Designing a minibinder against an acyl-CoA thioesterase

The target was an acyl-CoA thioesterase from Parahaliea. Every structure and binding effect described here was computed, not measured.

Target sequence: MAPPKAFSDTLAVRYSDTDAQGHLYFANYMIYADEVAGHYMASLGLPAMNPQQAPCFFFTVNINCDFIGECVAGDRVLVSVGYRRLGRSSAELGFHLANAASGETLAAGTITQVFVDKDTRRSCAMPADYRQAILRAQPELLPPGKSDPES

Starting minibinder, 67 residues: MIKIVELEGEGVKARIVYDEDTDISTLQVDFPDKYTLREVLRIVSALVEEYIRQGHSVRISPIRLNN

A model of the two together, with the target as the first chain:
């Protein structure tokens, strides 16, 4: 899968995130993807993905992650994120991690989340300002509606 | 050859699929809509660690997890 093009940031692998063999622990690949997803939302002027600041809860209902390469503390990881699908009450975020120096792919996959109202604790529609900002940044997510042929 | 490990607990179902031909492991997780990402990953990690503690091994390529 090609890296998502919507947003990327580089993180250094933290020693506290490694396992006893000195490698980034498998769960932390997805934690790093989530961190950069928060940076992406901030770049759009949306509240951080901190539950206290977000307009609703984001609960995860599916993860799919391919583990391809390893990395160690001090390595720099290029994390690329972008939405693959925006549903009414859910969204599928794509992610790709690569070694920033070598370009080697380390992990790639998707995280699917549902939006849950903080007061009622029931699923709800994606907040409209989030949906609009994401669609503005990723116009490829819009349904094919019109071709404007001319120039 | 495909090797599959299935783990379950706390309403979370995790599949770890290792493809020997590509040397790629895939984690696939489904769960109810009440967990944040960090909570799910903590549950999955605990399931994997218990599986290993029982004397089994699992490959999350290129990383092998065993006792």
């Amino acid at each position: 899968m090609a890296p998502p093009k919507a947003f990327s940031d580089t993180l250094a692998v933290r020693y506290s995130d490694t396992d006893a063999q000195g490698h980034l622990y498998f769960a932390n690949y997805m934690i790093y993807a989530d961190e950069v997803a928060g940076h992406y939302m901030a770049s759009l002027g949306l509240p951080a993905m901190n539950p206290q600041q977000a307009p609703c809860f984001f609960f995860t209902v599916n993860i799919n992650c391919d583990f391809i390469g390893e990395c160690v503390a001090g390595d720099r990881v290029l994390v690329s994120v972008g939405y693959r699908r925006l549903g009414r009450s859910s969204a599928e975020l794509g992610f790709h991690l690569a070694n920033a120096a070598s370009g080697e792919t380390l992990a790639a996959g998707t995280i699917t989340q549902v939006f849950v109202d903080k007061d009622t604790r029931r699923s709800c529609a994606m907040p409209a300002d989030y949906r609009q900002a994401i669609l503005r940044a990723q116009p490829e997510l819009l349904p094919p509606g019109k071709s404007d042929p001319e120039s | 050859m495909i090797k599959i490990v299935e783990l379950e607990g706390e309403g979370v179902k995790a599949r770890i699929v290792y493809d020997e031909d590509t040397d790629i492991s895939t984690l696939q997780v489904d769960f109810p809509d009440k967990y944040t990402l960090r909570e799910v990953l903590r549950i999955v990690s605990a399931l994997v660690e218990e599986y290993i503690r029982q004397g089994h091994s699992v490959r999350i390529s290129p990383i092998r997890l065993n006792n």

Target residues are labelled as such throughout; all others belong to the binder. The starting design laid its third strand alongside a target strand, with Ser25, Leu27, Val29 and Phe31 forming backbone hydrogen bonds to target Phe67, Cys65, Ile63 and Val61, respectively. Its first helix set Leu37, Leu41 and Val44 against a largely hydrophobic surface that included target Phe26, Met30, Ile31 and Ile63. The C-terminal loop reached target Phe26 and the stretch from Phe67 to Glu70. Each variant was compared with the baseline, the best design up to that point.

1. The first variant had valine in place of Ile24, a strand residue resting against target Asp66 and Ile68. This was predicted to be tolerated, and the baseline stayed. Valine kept both contacts, suggesting that isoleucine's extra carbon added little.

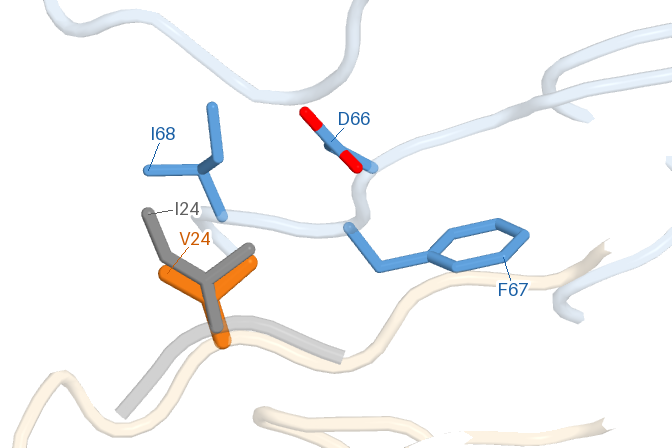
Valine (orange) in place of Ile24 (gray), with target Asp66, Phe67 and Ile68 (blue). The close-ups each come from a single predicted structure, whose polar contacts are dashed; the discussion ignores those that don't recur across predictions.

2. Valine in place of Thr26 altered a strand residue hydrogen-bonded to target Asp66, while glutamate in place of Ile60 altered a loop residue touching target Phe26 and Phe67. Predicted binding was about the same, and neither was kept. Val26 touched target Asp66 without the bond, and Glu60 found no steady partner. New helix contacts may have compensated.

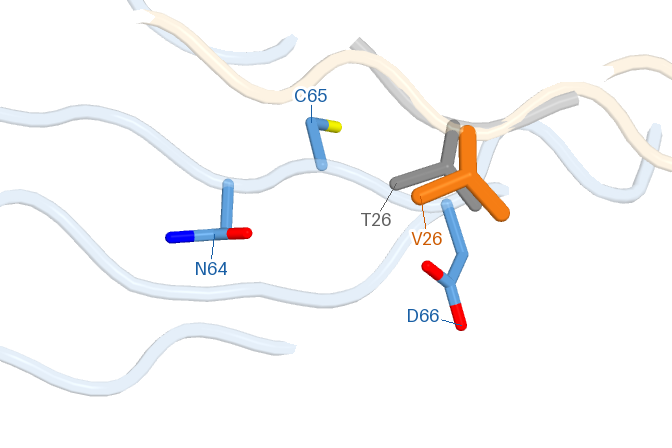
Valine in place of Thr26, with target Asn64, Cys65 and Asp66.

3. The terminal loop received glycine in place of Pro62, which lay against target Ile68 to Glu70, and phenylalanine in place of Leu65, which touched target Phe26. This poorer predicted binder was dropped. The binder shifted, Phe65 reached target Asn62 and Ile63, and Ser25 lost its backbone bond. Disturbed strand pairing was a plausible cause.

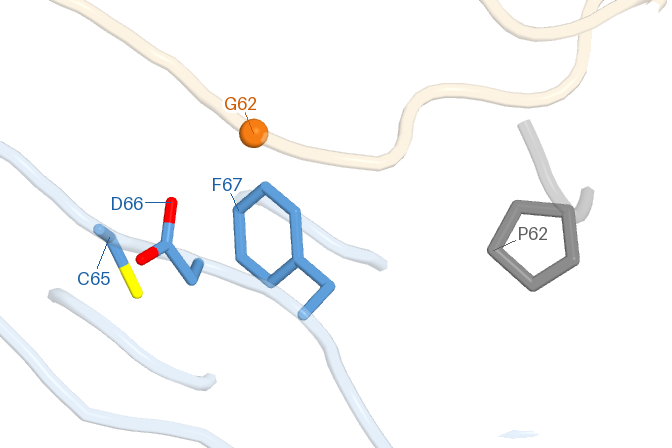
Glycine in place of Pro62, with target Cys65, Asp66 and Phe67.

4. Next came proline in place of Ser61, a loop residue that only grazed target Phe67 and Ile68. It was expected to help and entered the baseline. Pro61 formed a backbone hydrogen bond with target Phe26 and nestled among target Phe26, Tyr29 and Phe67. Pro62 moved onto target Asp19 and Tyr25, while the helix let go of the latter. Proline's rigid, nonpolar ring probably suited this aromatic cluster.

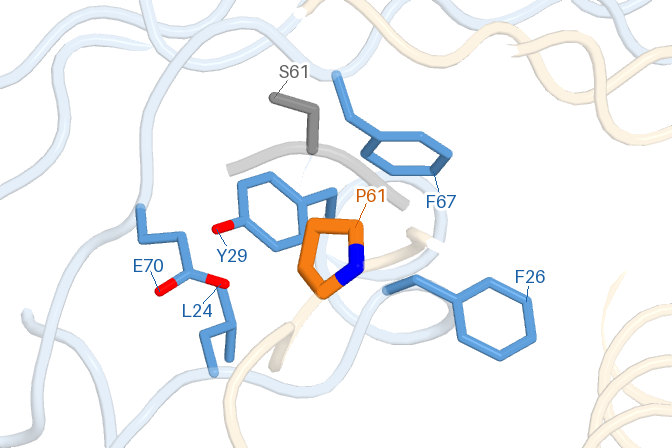
Proline in place of Ser61, with target Phe26, Tyr29 and Phe67.

5. Histidine in place of Thr26, the hydrogen-bond partner of target Asp66, was predicted to be damaging and was not kept. His26 preserved that bond and added others to target Asn64 and Cys65, so the contacts did not explain the result.

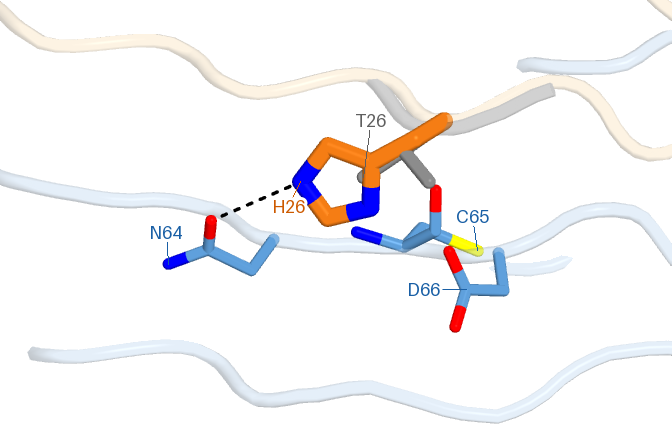
Histidine in place of Thr26, with target Asn64, Cys65 and Asp66.

6. This variant combined phenylalanine in place of Val29, phenylalanine in place of Pro61 and asparagine in place of Arg64. The old residues had, respectively, paired with target Ile63, occupied the aromatic cluster and brushed target His23. It was a far poorer predicted binder and was discarded. Phe29 kept the strand contacts, but Phe61 moved to target Ile68 and Gly69. Leaving the cluster probably contributed, though no replacement was isolated.

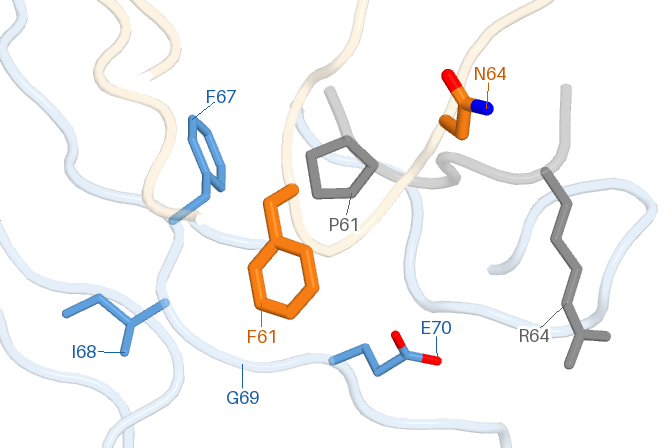
Phenylalanine in place of Pro61 and asparagine in place of Arg64, with target Phe67 to Glu70.

7. Glycine in place of Pro62, which now rested on target Asp19, His23 and Tyr25, was tried alone. It was predicted to be neutral, leaving the baseline unchanged. Glycine only skimmed those residues, but Ser45 and Glu49 gained hydrogen bonds to target Tyr25, perhaps offsetting the loss.

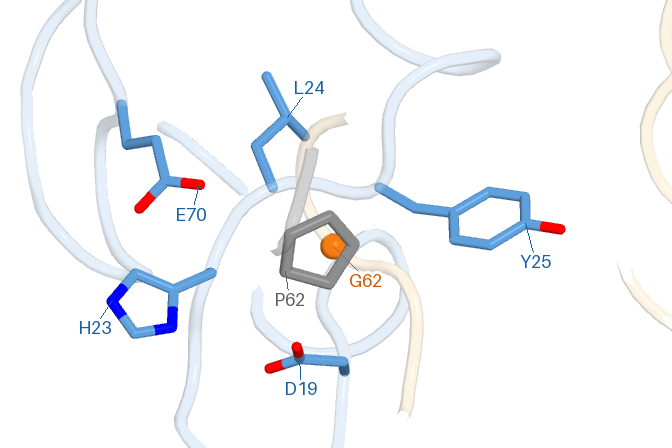
Glycine in place of Pro62, with target Asp19, His23 and Tyr25.

8. Methionine in place of Pro61 changed the residue seated in the aromatic cluster. It was expected to hurt, so proline stayed. Met61 touched target Tyr29, Phe67 and Glu70 but lost both packing and backbone bonding with target Phe26. A flexible hydrophobic side chain apparently could not hold the loop as proline had.

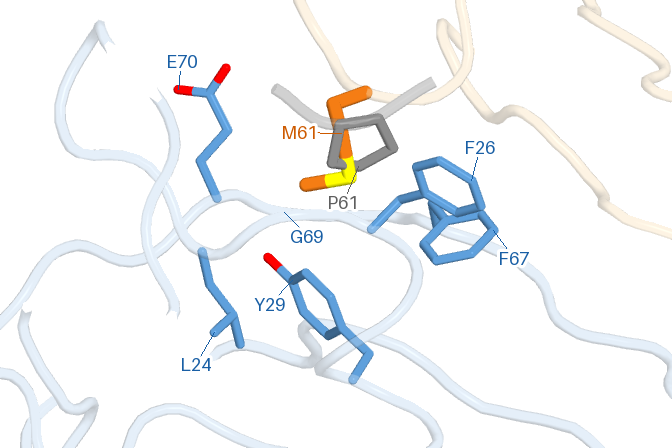
Methionine in place of Pro61, with target Phe26, Tyr29, Phe67 and Glu70.

9. Tryptophan in place of Leu27 enlarged a strand side chain that met target Phe26, Met30 and Phe67. It was predicted to be tolerated but was not adopted. Trp27 lost target Met30 while keeping both phenylalanines and its backbone bond, which may have been enough.

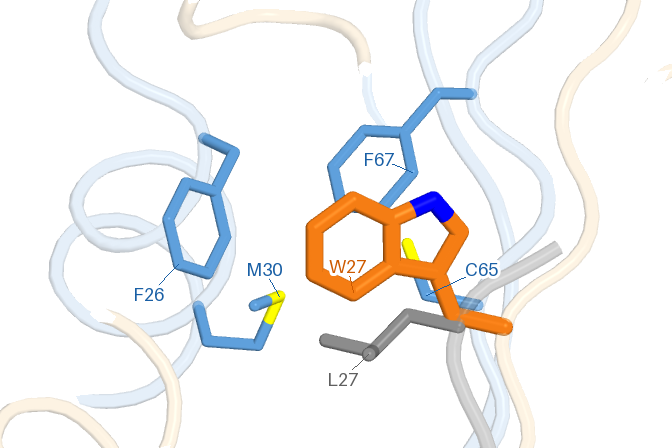
Tryptophan in place of Leu27, with target Phe26, Met30, Cys65 and Phe67.

10. Glycine in place of Pro62, the neighbor of target Asp19, His23 and Tyr25, was paired with arginine in place of Asn67, which had no steady partner. Predicted binding hardly changed, and the baseline stood. Arg67 also stayed free, and helix bonds to target Tyr25 again seemed to balance glycine's lighter touch.

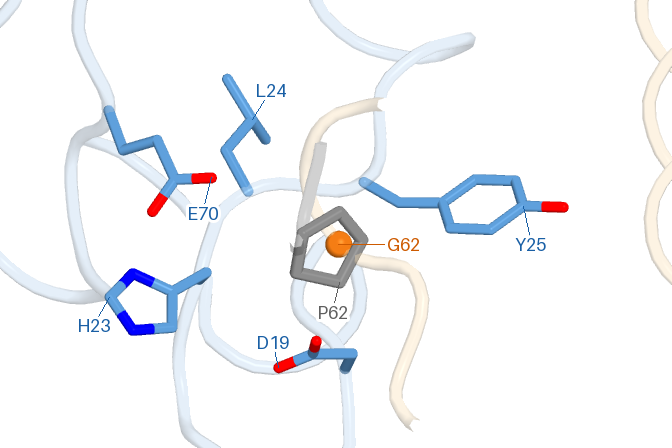
Glycine in place of Pro62, with target Asp19, His23, Leu24 and Tyr25.

11. Tryptophan in place of Ser25, whose backbone paired with target Phe67, came with methionine in place of Arg64, which grazed target His23. The pair was predicted to be damaging and was dropped. Trp25 kept the backbone bond, Met64 made no lasting contact, and Pro61 lost its packing against target Phe26 and Tyr29. The bulky indole may have displaced the loop.

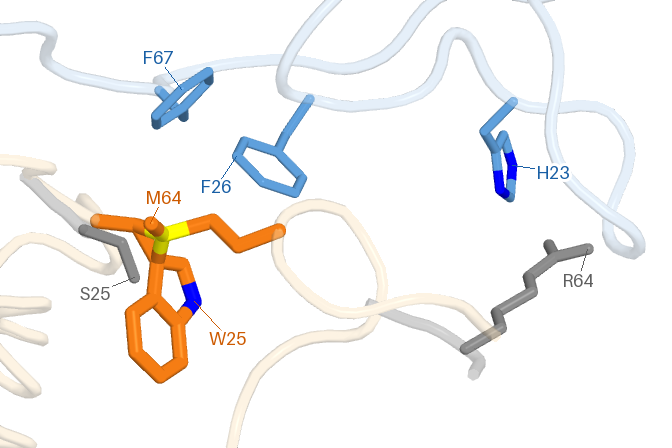
Tryptophan in place of Ser25 and methionine in place of Arg64, with target His23, Phe26 and Phe67.

12. This variant carried valine in place of Leu27, tyrosine in place of Lys34 and leucine in place of Val44. Leu27 and Val44 had both touched target Phe26, while Lys34, in a loop, brushed target Phe59. It was a poorer predicted binder and was set aside. Tyr34 gained target Phe59 and Val116, and Leu44 held its contact, but Val27 lost target Phe26 and Met30, and Pro61 lost its backbone bond. Those losses probably outweighed the gains.

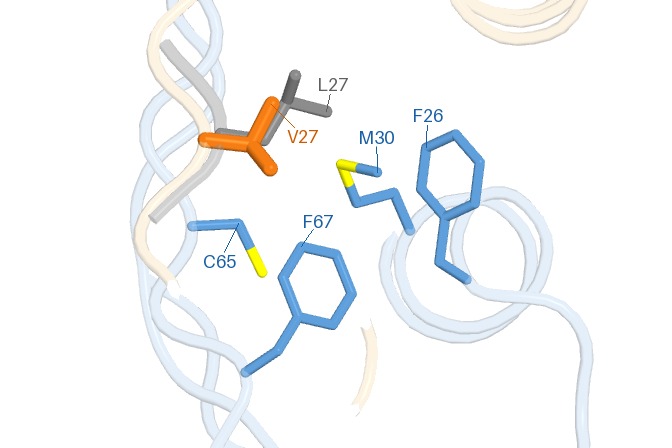
Valine in place of Leu27, with target Phe26, Met30, Cys65 and Phe67.

13. Tyrosine in place of Leu41 changed a helix residue tucked against target Ala27, Met30, Ile31 and Ile63. It was expected to hurt, and leucine remained. Tyr41 lost target Met30 and Ile63, and Pro61 came away from target Phe26. The larger, polar-tipped ring probably fitted this hydrophobic patch badly.

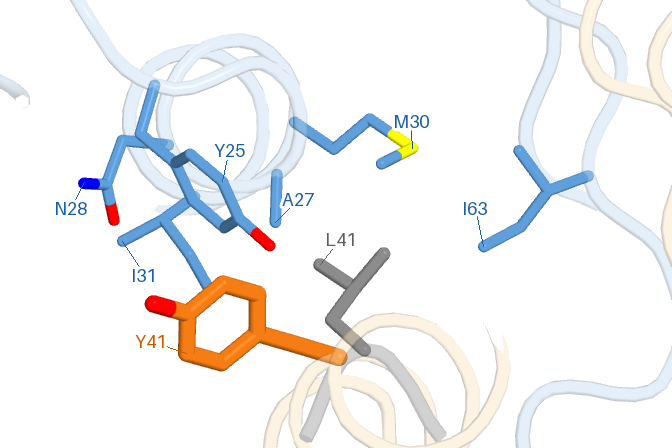
Tyrosine in place of Leu41, with target Ala27, Met30, Ile31 and Ile63.

14. Methionine in place of Leu27, which met target Phe26, Met30 and Phe67, accompanied leucine in place of Pro62, which met target Asp19, His23 and Tyr25. Together they were predicted to be damaging, and neither was retained. Met27 lost target Met30, Leu62 settled on target Tyr25 and Phe26, and Pro61's backbone bond disappeared. The rearranged loop seemed the likelier cause, since variant 9 had lost target Met30 without penalty.

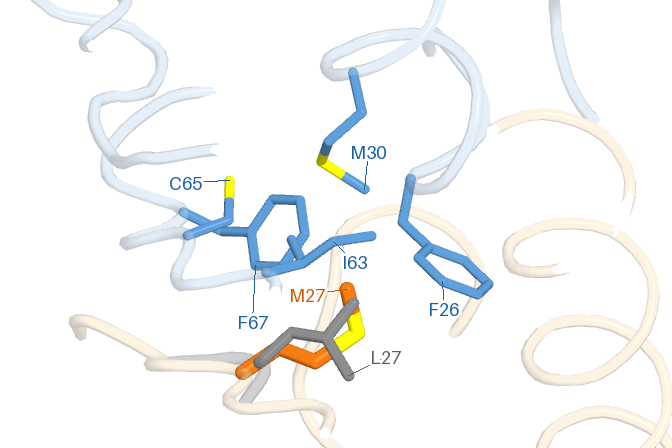
Methionine in place of Leu27, with target Phe26, Met30 and Phe67.

15. Asparagine in place of Leu27 and isoleucine in place of Leu41 altered both leucines bordering target Met30. This was a far poorer predicted binder, and the baseline held. Asn27 lost target Phe26 and Met30, Ile41 lost target Ile63, and Pro61 left target Phe26. A polar amide probably suited this oily surface poorly, and a new salt bridge between Arg38 and target Asp34 did not rescue the pair.

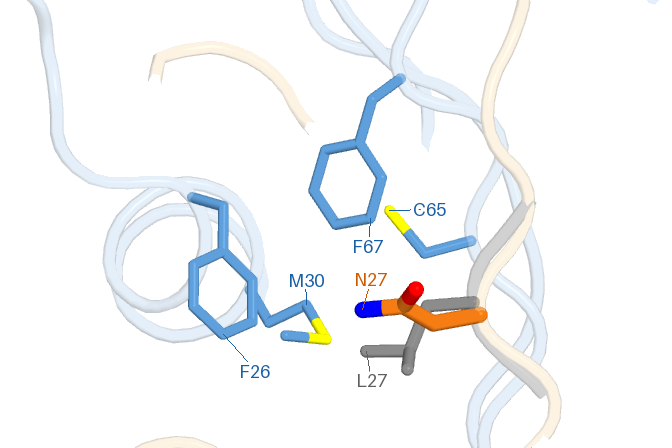
Asparagine in place of Leu27, with target Phe26, Met30, Cys65 and Phe67.

16. The loop between strand and helix received proline in place of Asp33 and asparagine in place of Lys34. Both old residues had lightly touched target Phe59, and Asp33 also grazed target Val61, Val114 and Val116. The pair was predicted to be advantageous and joined the baseline. The contacts were unchanged and offered no explanation; proline may have stiffened the turn, but neither replacement was tested alone.

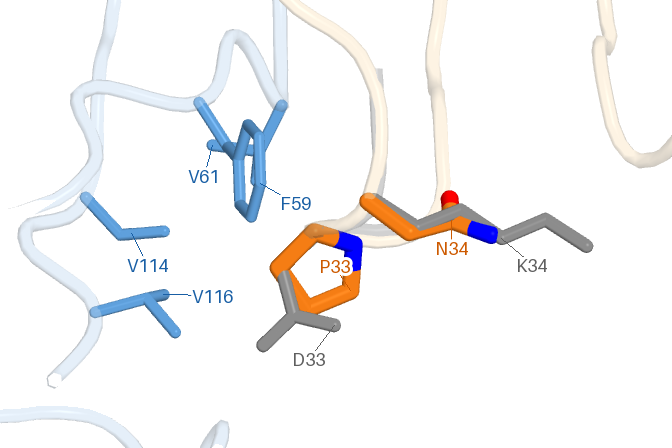
Proline in place of Asp33 and asparagine in place of Lys34, with target Phe59, Val61, Val114 and Val116.

17. Asparagine in place of Gln28, a strand residue skimming target Ile63 and Asn64, was combined with glycine in place of Pro62, still against target Asp19, His23 and Tyr25. They were predicted to be tolerated but were not carried forward. Asn28 hydrogen-bonded to target Asn62, possibly balancing the looser contact of Gly62.

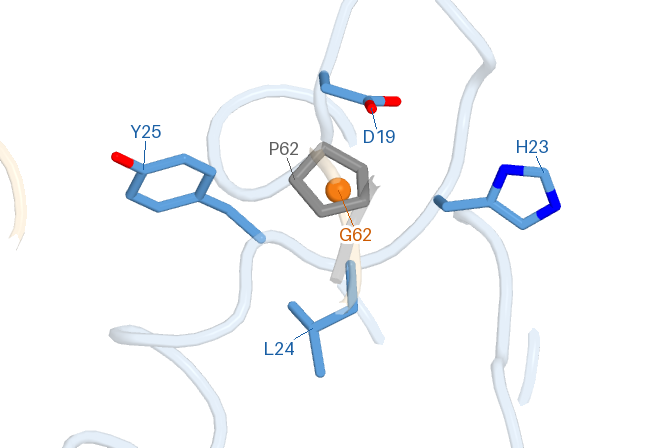
Glycine in place of Pro62, with target Asp19, His23, Leu24 and Tyr25.

18. This variant had serine in place of Thr26, lysine in place of Asn34 and serine in place of Pro61. Their respective partners had been target Asp66, target Phe59 (faintly) and the aromatic cluster. The combination was expected to hurt and was dropped. Ser26 and Lys34 preserved their positions' contacts, whereas Ser61 merely grazed target Phe67. Losing the proline was the likeliest cause, in line with variant 4.

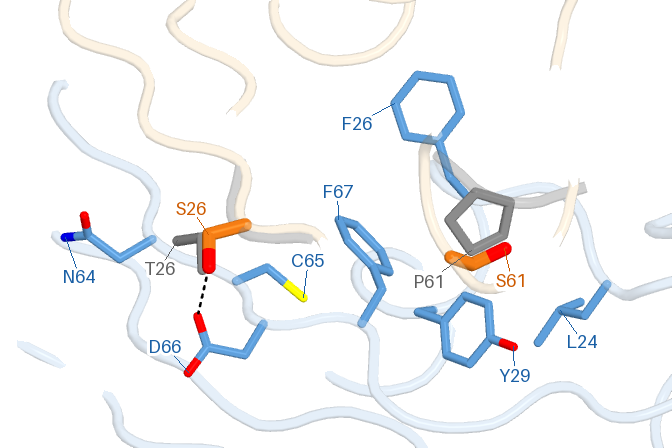
Serine in place of Pro61 and of Thr26, with target Phe26, Tyr29, Asp66 and Phe67.

19. The strand received valine in place of Ser25, asparagine in place of Gln28 and alanine in place of Phe31. Ser25 had paired with target Phe67, Gln28 had skimmed target Ile63 and Asn64, and Phe31 had leaned on target Thr60 and Val61. This better predicted binder became the baseline. Val25 added packing against target Phe67, Asn28 made only light contact, and Ala31 lost target Thr60 but kept its backbone bond and packing with target Val61. Valine's extra contact and preference for strands may have helped, though its share was not isolated.

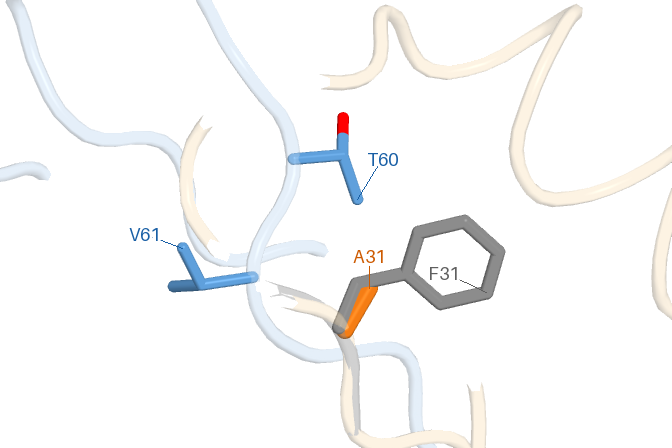
Alanine in place of Phe31, with target Thr60 and Val61.

Variant 19 was the best overall, carrying Val25, Asn28, Ala31, Pro33, Asn34 and Pro61. It was a far better predicted binder than the starting design, and its interface was modelled with confidence.

Final sequence: MIKIVELEGEGVKARIVYDEDTDIVTLNVDAPPNYTLREVLRIVSALVEEYIRQGHSVRIPPIRLNN

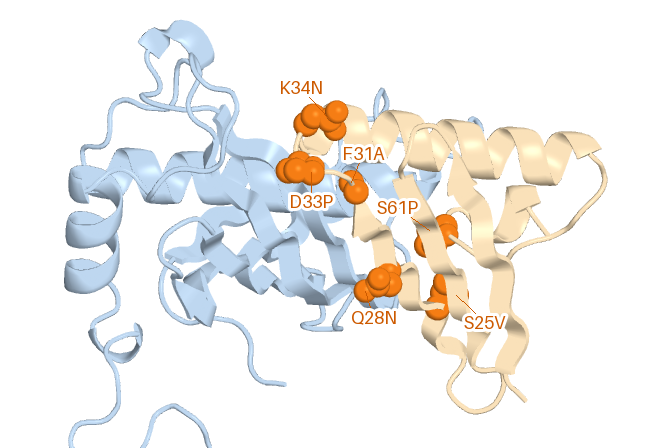
The final complex, with the target pale blue, the binder pale orange and side chains that differ from the start as orange spheres.

Against this target, the predictions favored a strand paired with target Val61 to Phe67 through the backbone of binder positions 25, 27, 29 and 31. Small side chains sufficed at its ends, with valine at 25 and alanine at 31. Position 27 suited a hydrophobic residue large enough to reach target Phe26 and Phe67, such as leucine or tryptophan. On the helix, leucines at 37 and 41 covered the hydrophobic surface around target Ile63, although 37 was never varied. The clearest single gain was proline at 61, bonded to target Phe26 within the aromatic cluster, and Pro33 with Asn34 helped as a pair.

The predictions disfavored histidine at 26, tyrosine at 41 and every variant that removed Pro61. With less certainty, because other replacements came along, they also disfavored tryptophan at 25, valine or asparagine at 27, and leucine at 62. Extra polar contacts elsewhere did not make up for unseating Pro61.